The target is a Kazal-like domain-containing protein from Tenebrionidae.

Target sequence: MGLNKLQSLLLASVFLILVSYQVEAEKSCVCSRIFAPVCASDGNTYANKCTFNCELKKQGQARSNLRIVKNEAC

Starting nanobody, numbered sequentially along the chain: QVQLQESGGGLVQPGGSLRLSCIASGRTSILNEVGWFRQVPGKERTFVSGIRLRTGSPYYVNSVKGRFTISRDRAKNTVYLQMNSLKPEDTAVYYCAANTRTGLESYWGQGTQVTVSS

Predicted starting complex, target first:
Amino acid sequence: MGLNKLQSLLLASVFLILVSYQVEAEKSCVCSRIFAPVCASDGNTYANKCTFNCELKKQGQARSNLRIVKNEAC
Amino acid sequence: QVQLQESGGGLVQPGGSLRLSCIASGRTSILNEVGWFRQVPGKERTFVSGIRLRTGSPYYVNSVKGRFTISRDRAKNTVYLQMNSLKPEDTAVYYCAANTRTGLESYWGQGTQVTVSS
């Protein structure tokens, strides 16, 4: 038994919603709660390397000169 | 094993001040740094300030420099966060955190609410 047009549109809508939800989840930058600070070239201390990498992604990694300068707080 | 207990949160008007305390107990000799994080509902915890316990050297995120001062009282195993010139955007649950020299373990308190509102 094939799907009618309304059922097909509803399934496509649910699929698009699920894909959009997956895309939004992939954009989020989630880090563990480890307190292991690093000092960056912008003069900021980041809570851990993951948090630093999240900021690097936000700035556009290829265009950013942001880097870790110490494996400790500034 | 280390236990951290925060206190000092509350409701304050913009421009006001609060002092948070974090008391450490248990095997506190293994601790290297103590810091403060804060969390707004629906967002990740963000770093605020830290202090190196051996030297007393403080450090801050830019958004709180000049307004917040972290300090420690080694005899009381207590770290303080003096928060001055408070703004509505400082509203959050504040968590005390501690690490060890290896960086493999992090200890967390249960949080204290700070609300800055008219």

All structures and binding outcomes here are predictions, with no experimental measurement behind them.

## Round 1: G35T+N99Q

The predicted interface for G35T+N99Q is far worse than that of the starting design, which is kept. The binder's Gly35, in CDR1, grazes the target's Phe35, while its CDR3 residue Asn99 rests against Phe35 and hydrogen-bonds to its backbone. The variant has no reliable modelled placement. Both substitutions add bulk, so crowding is plausible, but their effects cannot be separated.

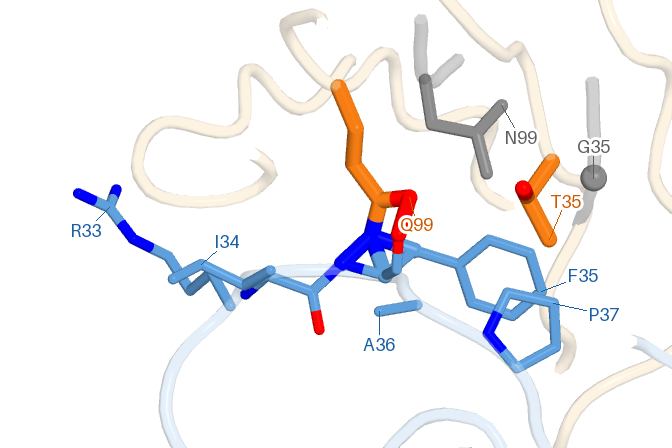
G35T+N99Q near the target's Arg33 to Pro37, with old side chains gray, new ones orange and target residues blue. The close-ups each come from a single predicted structure, whose polar contacts are dashed; a bond that most other predictions lack is treated as absent in the text.

## Round 2: G35A+Y59M

In the modelling, G35A+Y59M appears to compromise binding, and it is dropped. The binder's Tyr59, in CDR2, lies against the target's Thr45 and Ala73. Methionine trades that flat ring for a flexible chain, while alanine adds a methyl group beside the target's Phe35. Either could be responsible, and the new contacts are uncertain.

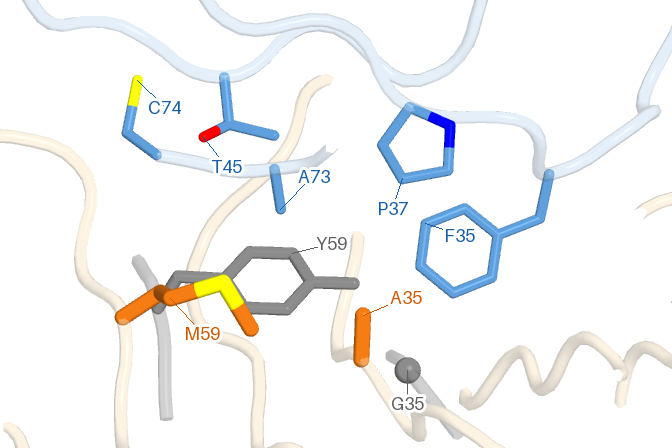
G35A+Y59M with the target's Phe35, Pro37, Thr45, Ala73 and Cys74.

## Round 3: R52L

The binding prediction for R52L is a large loss, so the binder keeps Arg52. This CDR2 residue touches the target's Ala73 and hydrogen-bonds to the backbone of Ala73 and Cys74. Leucine's side chain is shorter and cannot donate hydrogen bonds, which may explain why the variant finds no dependable position on the target.

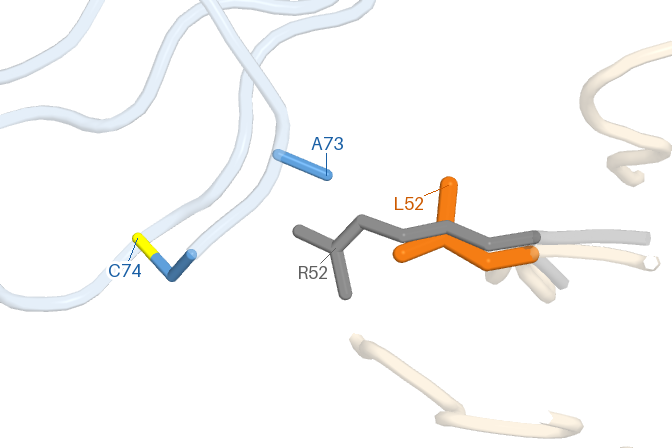
R52L with the target's Ala73 and Cys74.

## Round 4: E33M

Following E33M, the complex is predicted to be much less stable, and the substitution is discarded. The binder's Glu33, in CDR1, leans on the target's Phe35. Methionine might seem a natural partner for an aromatic ring, yet no convincing complex emerges. Polarity may matter here in a way the original contact does not reveal.

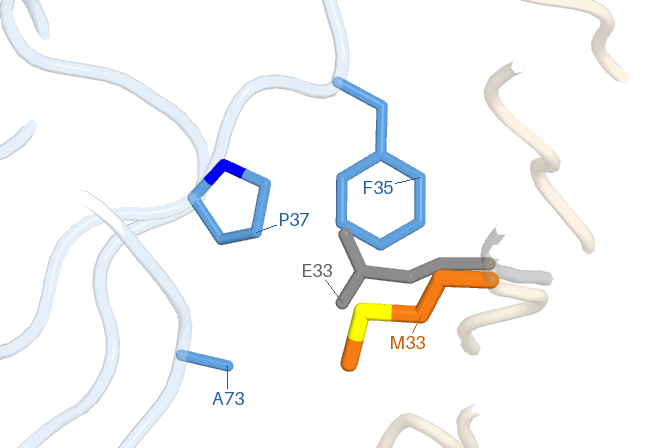
E33M with the target's Phe35, Pro37 and Ala73.

## Round 5: A97W+S106Y

With A97W+S106Y, the binder is expected to hold the target far more loosely, and neither substitution is kept. In CDR3, Ala97 only brushes the target's Phe35, and Ser106 hydrogen-bonds to that residue's backbone. The variant cannot be placed with confidence, perhaps because one or both large rings take up space that Phe35 needs.

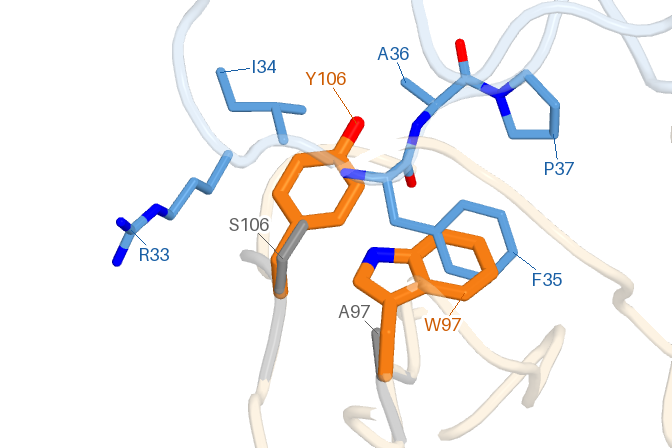
A97W+S106Y laid onto the earlier design's pose, with the target's Arg33 to Pro37.

## Round 6: E33Q

The predicted interface for E33Q is about equal to that of the best design so far, still the starting sequence, which stays. Gln33 only skims the target's Phe35 and Pro37, and the binder's Arg52 no longer nestles against Ala73. Since glutamine is tolerated and methionine is not, position 33 seems to need polarity more than negative charge.

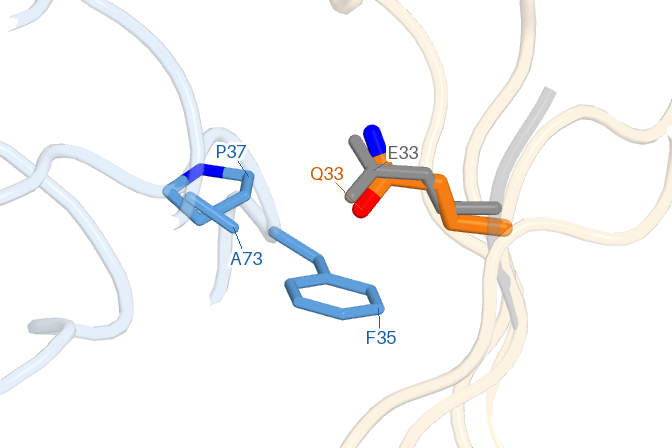
E33Q with the target's Phe35, Pro37 and Ala73.

## Round 7: E33D+S106T

According to the modelling, E33D+S106T appears to boost binding, and it becomes the best design so far. The shorter Asp33 still meets the target's Phe35. Thr106 keeps the hydrogen bond to the Phe35 backbone and now also presses against that residue, plausibly through its extra methyl group.

Elsewhere, the binder's Arg52 gains a salt bridge with the target's Glu72, while losing its close fit against Ala73 and its hydrogen bond to Cys74. The binder's Asn62 also loses a hydrogen bond to the target's Asn44. Neither substitution can be credited alone.

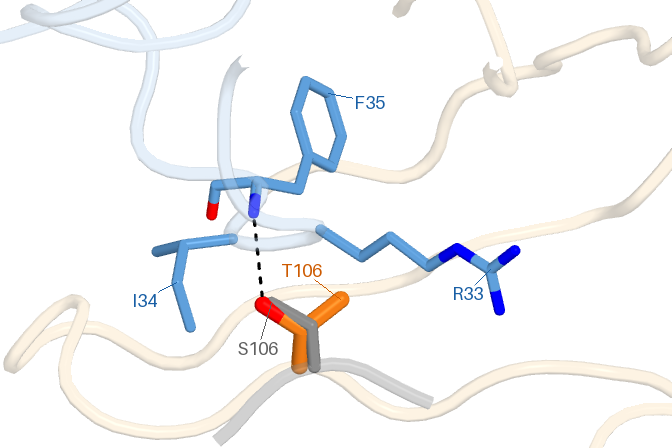
S106T with the target's Arg33, Ile34 and Phe35.

## Round 8: T106F

The computed result for T106F is a large loss of binding, so the binder retains Thr106. Phenylalanine has no hydroxyl to offer the backbone of the target's Phe35, and it is much bulkier than threonine. The variant's placement is unreliable, as with tyrosine in round 5, suggesting that this site suits a small side chain.

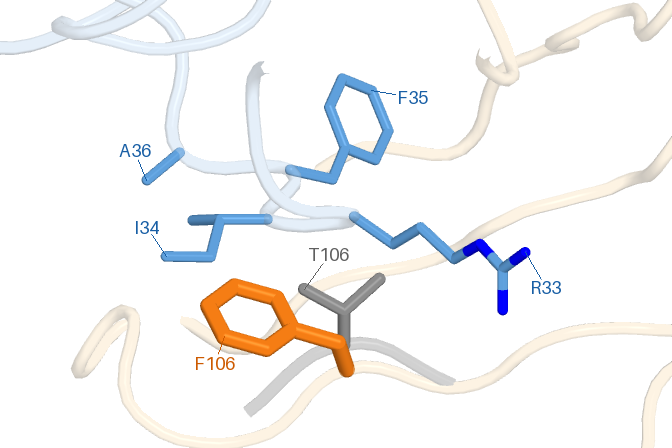
T106F with the target's Arg33 to Ala36.

## Round 9: D33F+T102R

After D33F+T102R, the modelled complex is far less stable, and the pair is set aside. The binder's Asp33 sits against the target's Phe35, whereas Thr102 in CDR3 has no consistent partner. The new contacts are unresolved. A nonpolar residue at 33 echoes round 4, though the arginine may also contribute.

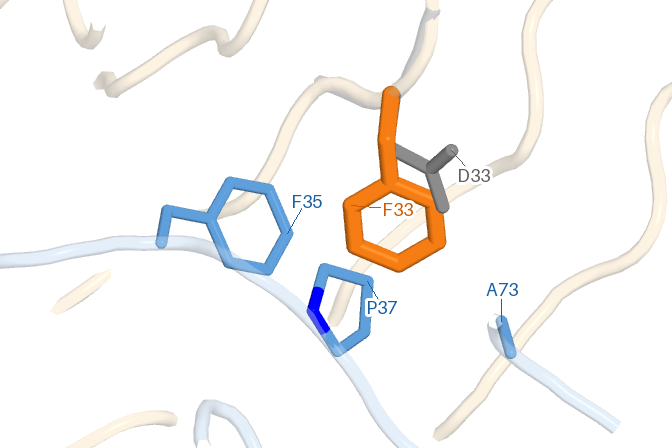
D33F laid onto the earlier design's pose, with the target's Phe35, Pro37 and Ala73.

## Round 10: R52Y+Y59F

Carrying R52Y+Y59F, the binder is predicted to bind much more weakly, so the round 7 design stands. Tyrosine cannot reproduce Arg52's salt bridge to the target's Glu72 and may miss its hydrogen bond to the Ala73 backbone. Phenylalanine removes the hydroxyl from Tyr59, which by now touches the target's Pro37, Thr45 and Ala73. No trustworthy arrangement emerges to tell these effects apart.

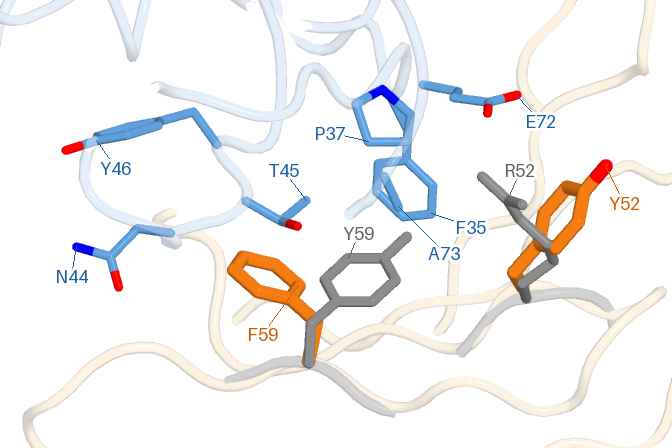
R52Y+Y59F laid onto the earlier design's pose, with target residues including Pro37, Thr45, Glu72 and Ala73.

## Round 11: D33I+N99F

The predicted interface for D33I+N99F is far poorer than that of the best design so far, and the pair is dropped. Two polar binder residues flanking the target's Phe35 become hydrophobic, and phenylalanine lacks the amide with which Asn99 can bond to the target backbone. Either change could account for the variant's uncertain placement.

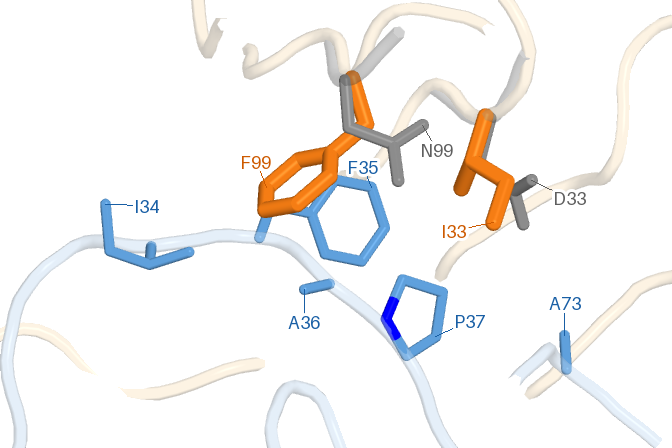
D33I+N99F laid onto the earlier design's pose, with the target's Ile34 to Pro37 and Ala73.

## Round 12: D33M+R52H

In the calculations, D33M+R52H appears to weaken binding severely, and it is not kept. Methionine again replaces a polar binder residue beside the target's Phe35. Histidine, shorter than arginine and mostly uncharged, is an unlikely substitute in the salt bridge to the target's Glu72. Both are plausible causes, but the modelled complex is too uncertain to say more.

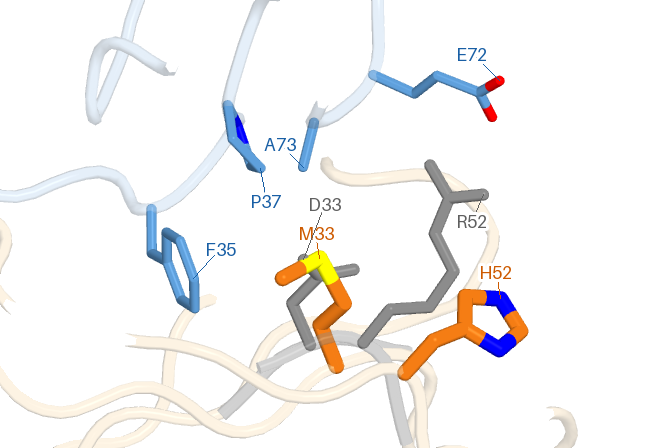
D33M+R52H with the target's Phe35, Pro37, Glu72 and Ala73.

## Round 13: Y59F+T106V

The binding prediction for Y59F+T106V is a large loss, leaving the round 7 design in place. Here the contacts can be read. The binder's Phe59 still meets the target's Pro37, Thr45 and Ala73, and also reaches Phe35. Val106 stays against Phe35 but loses the hydrogen bond to its backbone.

In the binder's framework, Trp108 loses its hydrogen bond to the backbone of the target's Arg33, and Phe37 parts from the target's Ala47. Each substitution removes a hydroxyl while preserving shape, so shape alone seems insufficient at one or both positions.

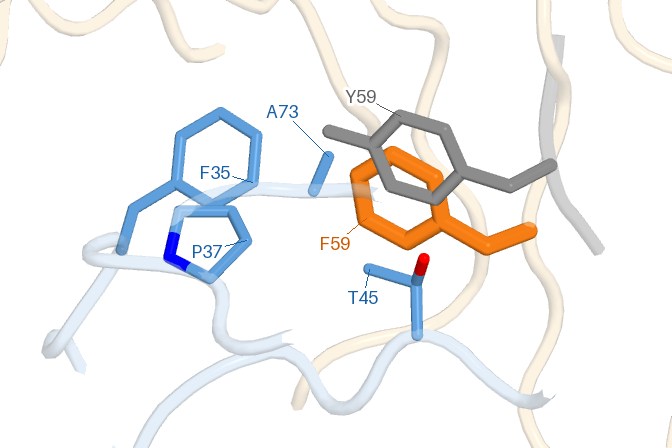
Y59F with the target's Phe35, Pro37, Thr45 and Ala73.

## Round 14: A97M

Following A97M, the complex is computed to be much less stable, so the binder keeps Ala97. Alanine makes only glancing contact with the target's Phe35, and methionine yields no credible placement. Together with tryptophan in round 5, this suggests that the light contact does not signal an empty space to fill.

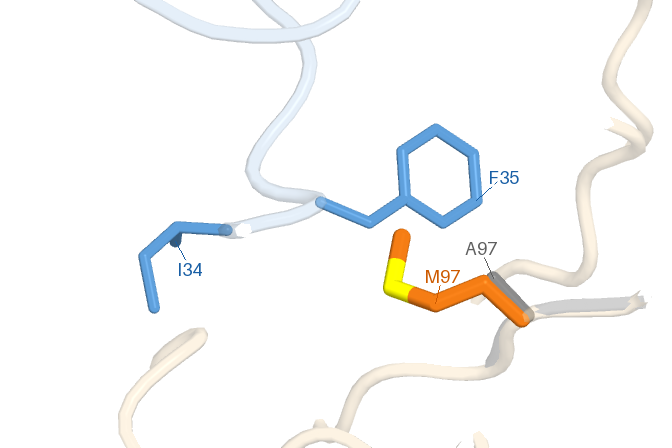
A97M laid onto the earlier design's pose, with the target's Ile34 and Phe35.

## Round 15: G103R

With G103R, the binder is predicted to hold the target more tightly, and this becomes the best design so far. Gly103, in CDR3, only grazes the target's Ile34 and Ala36. Arg103 hydrogen-bonds to the backbone of the target's Ala36 and Pro37, and lies against both and against Asn71. No salt bridge appears, so the gain probably comes from arginine's reach and its ability to donate hydrogen bonds.

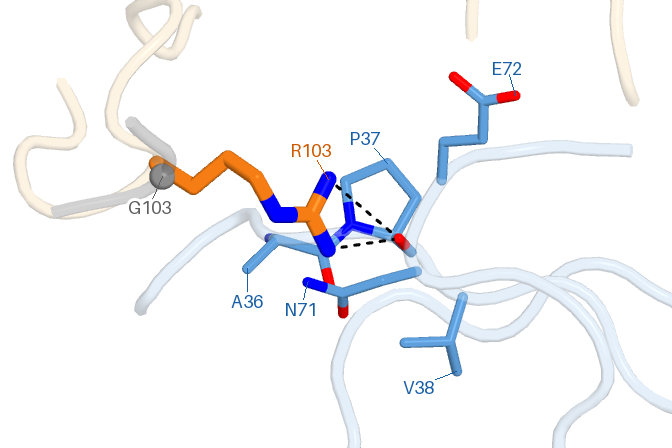
G103R with the target's Ala36, Pro37, Val38, Asn71 and Glu72.

## Round 16: G35T

The predicted interface for G35T is far worse than that of the best design so far, and the binder keeps Gly35. Its faint contact with the target's Phe35 gives way to an unreliable placement. This time threonine is the only change. Since alanine also featured in a poorer variant, there may be little room for any side chain here.

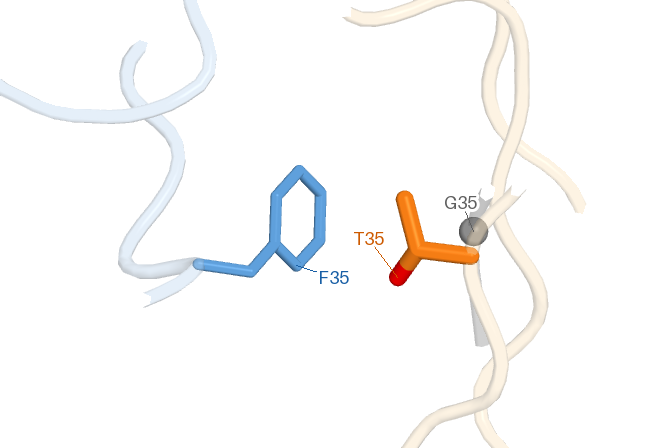
G35T with the target's Phe35.

## What the predictions favor

The best design overall comes from round 15 and carries E33D+G103R+S106T. It is predicted to bind far better than the starting nanobody, with a confidently modelled interface.

Final sequence: QVQLQESGGGLVQPGGSLRLSCIASGRTSILNDVGWFRQVPGKERTFVSGIRLRTGSPYYVNSVKGRFTISRDRAKNTVYLQMNSLKPEDTAVYYCAANTRTRLETYWGQGTQVTVSS

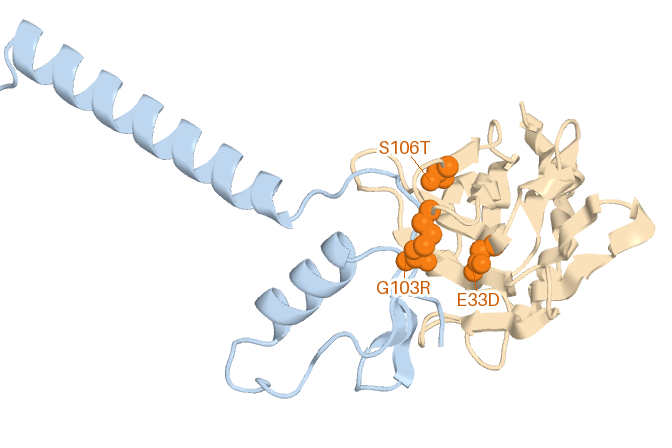
The whole final complex, with the target pale blue, the binder pale orange and side chains that differ from the start as orange spheres.

The interface centres on the target's Phe35, surrounded by the binder's Asp33, Phe37, Phe47, Tyr59, Asn99 and Thr106. Framework residues, none of them varied, extend it: Phe37 and Phe47 also meet the target's Ala47, Glu44 meets Val30, and Trp108 and Arg45 meet Arg33, although Arg45 brings like charges close together.

The predictions favor side chains that can hydrogen-bond to the target's backbone: arginine at 52 for Ala73, arginine at 103 for Ala36 and Pro37, and a small hydroxyl-bearing residue at 106 for Phe35. Arg52's salt bridge is absent from the final model, so its backbone bond looks the more consistent feature. Position 33 suits a polar residue. Asn99 and Tyr59 look worth keeping, though each was only changed alongside another position.

The predictions argue against added bulk at binder positions 35 and 97, aromatic rings at 106, hydrophobic residues at 33 and replacing Arg52. Around the target's Phe35, they favor a close fit with polar contacts preserved over extra hydrophobic surface.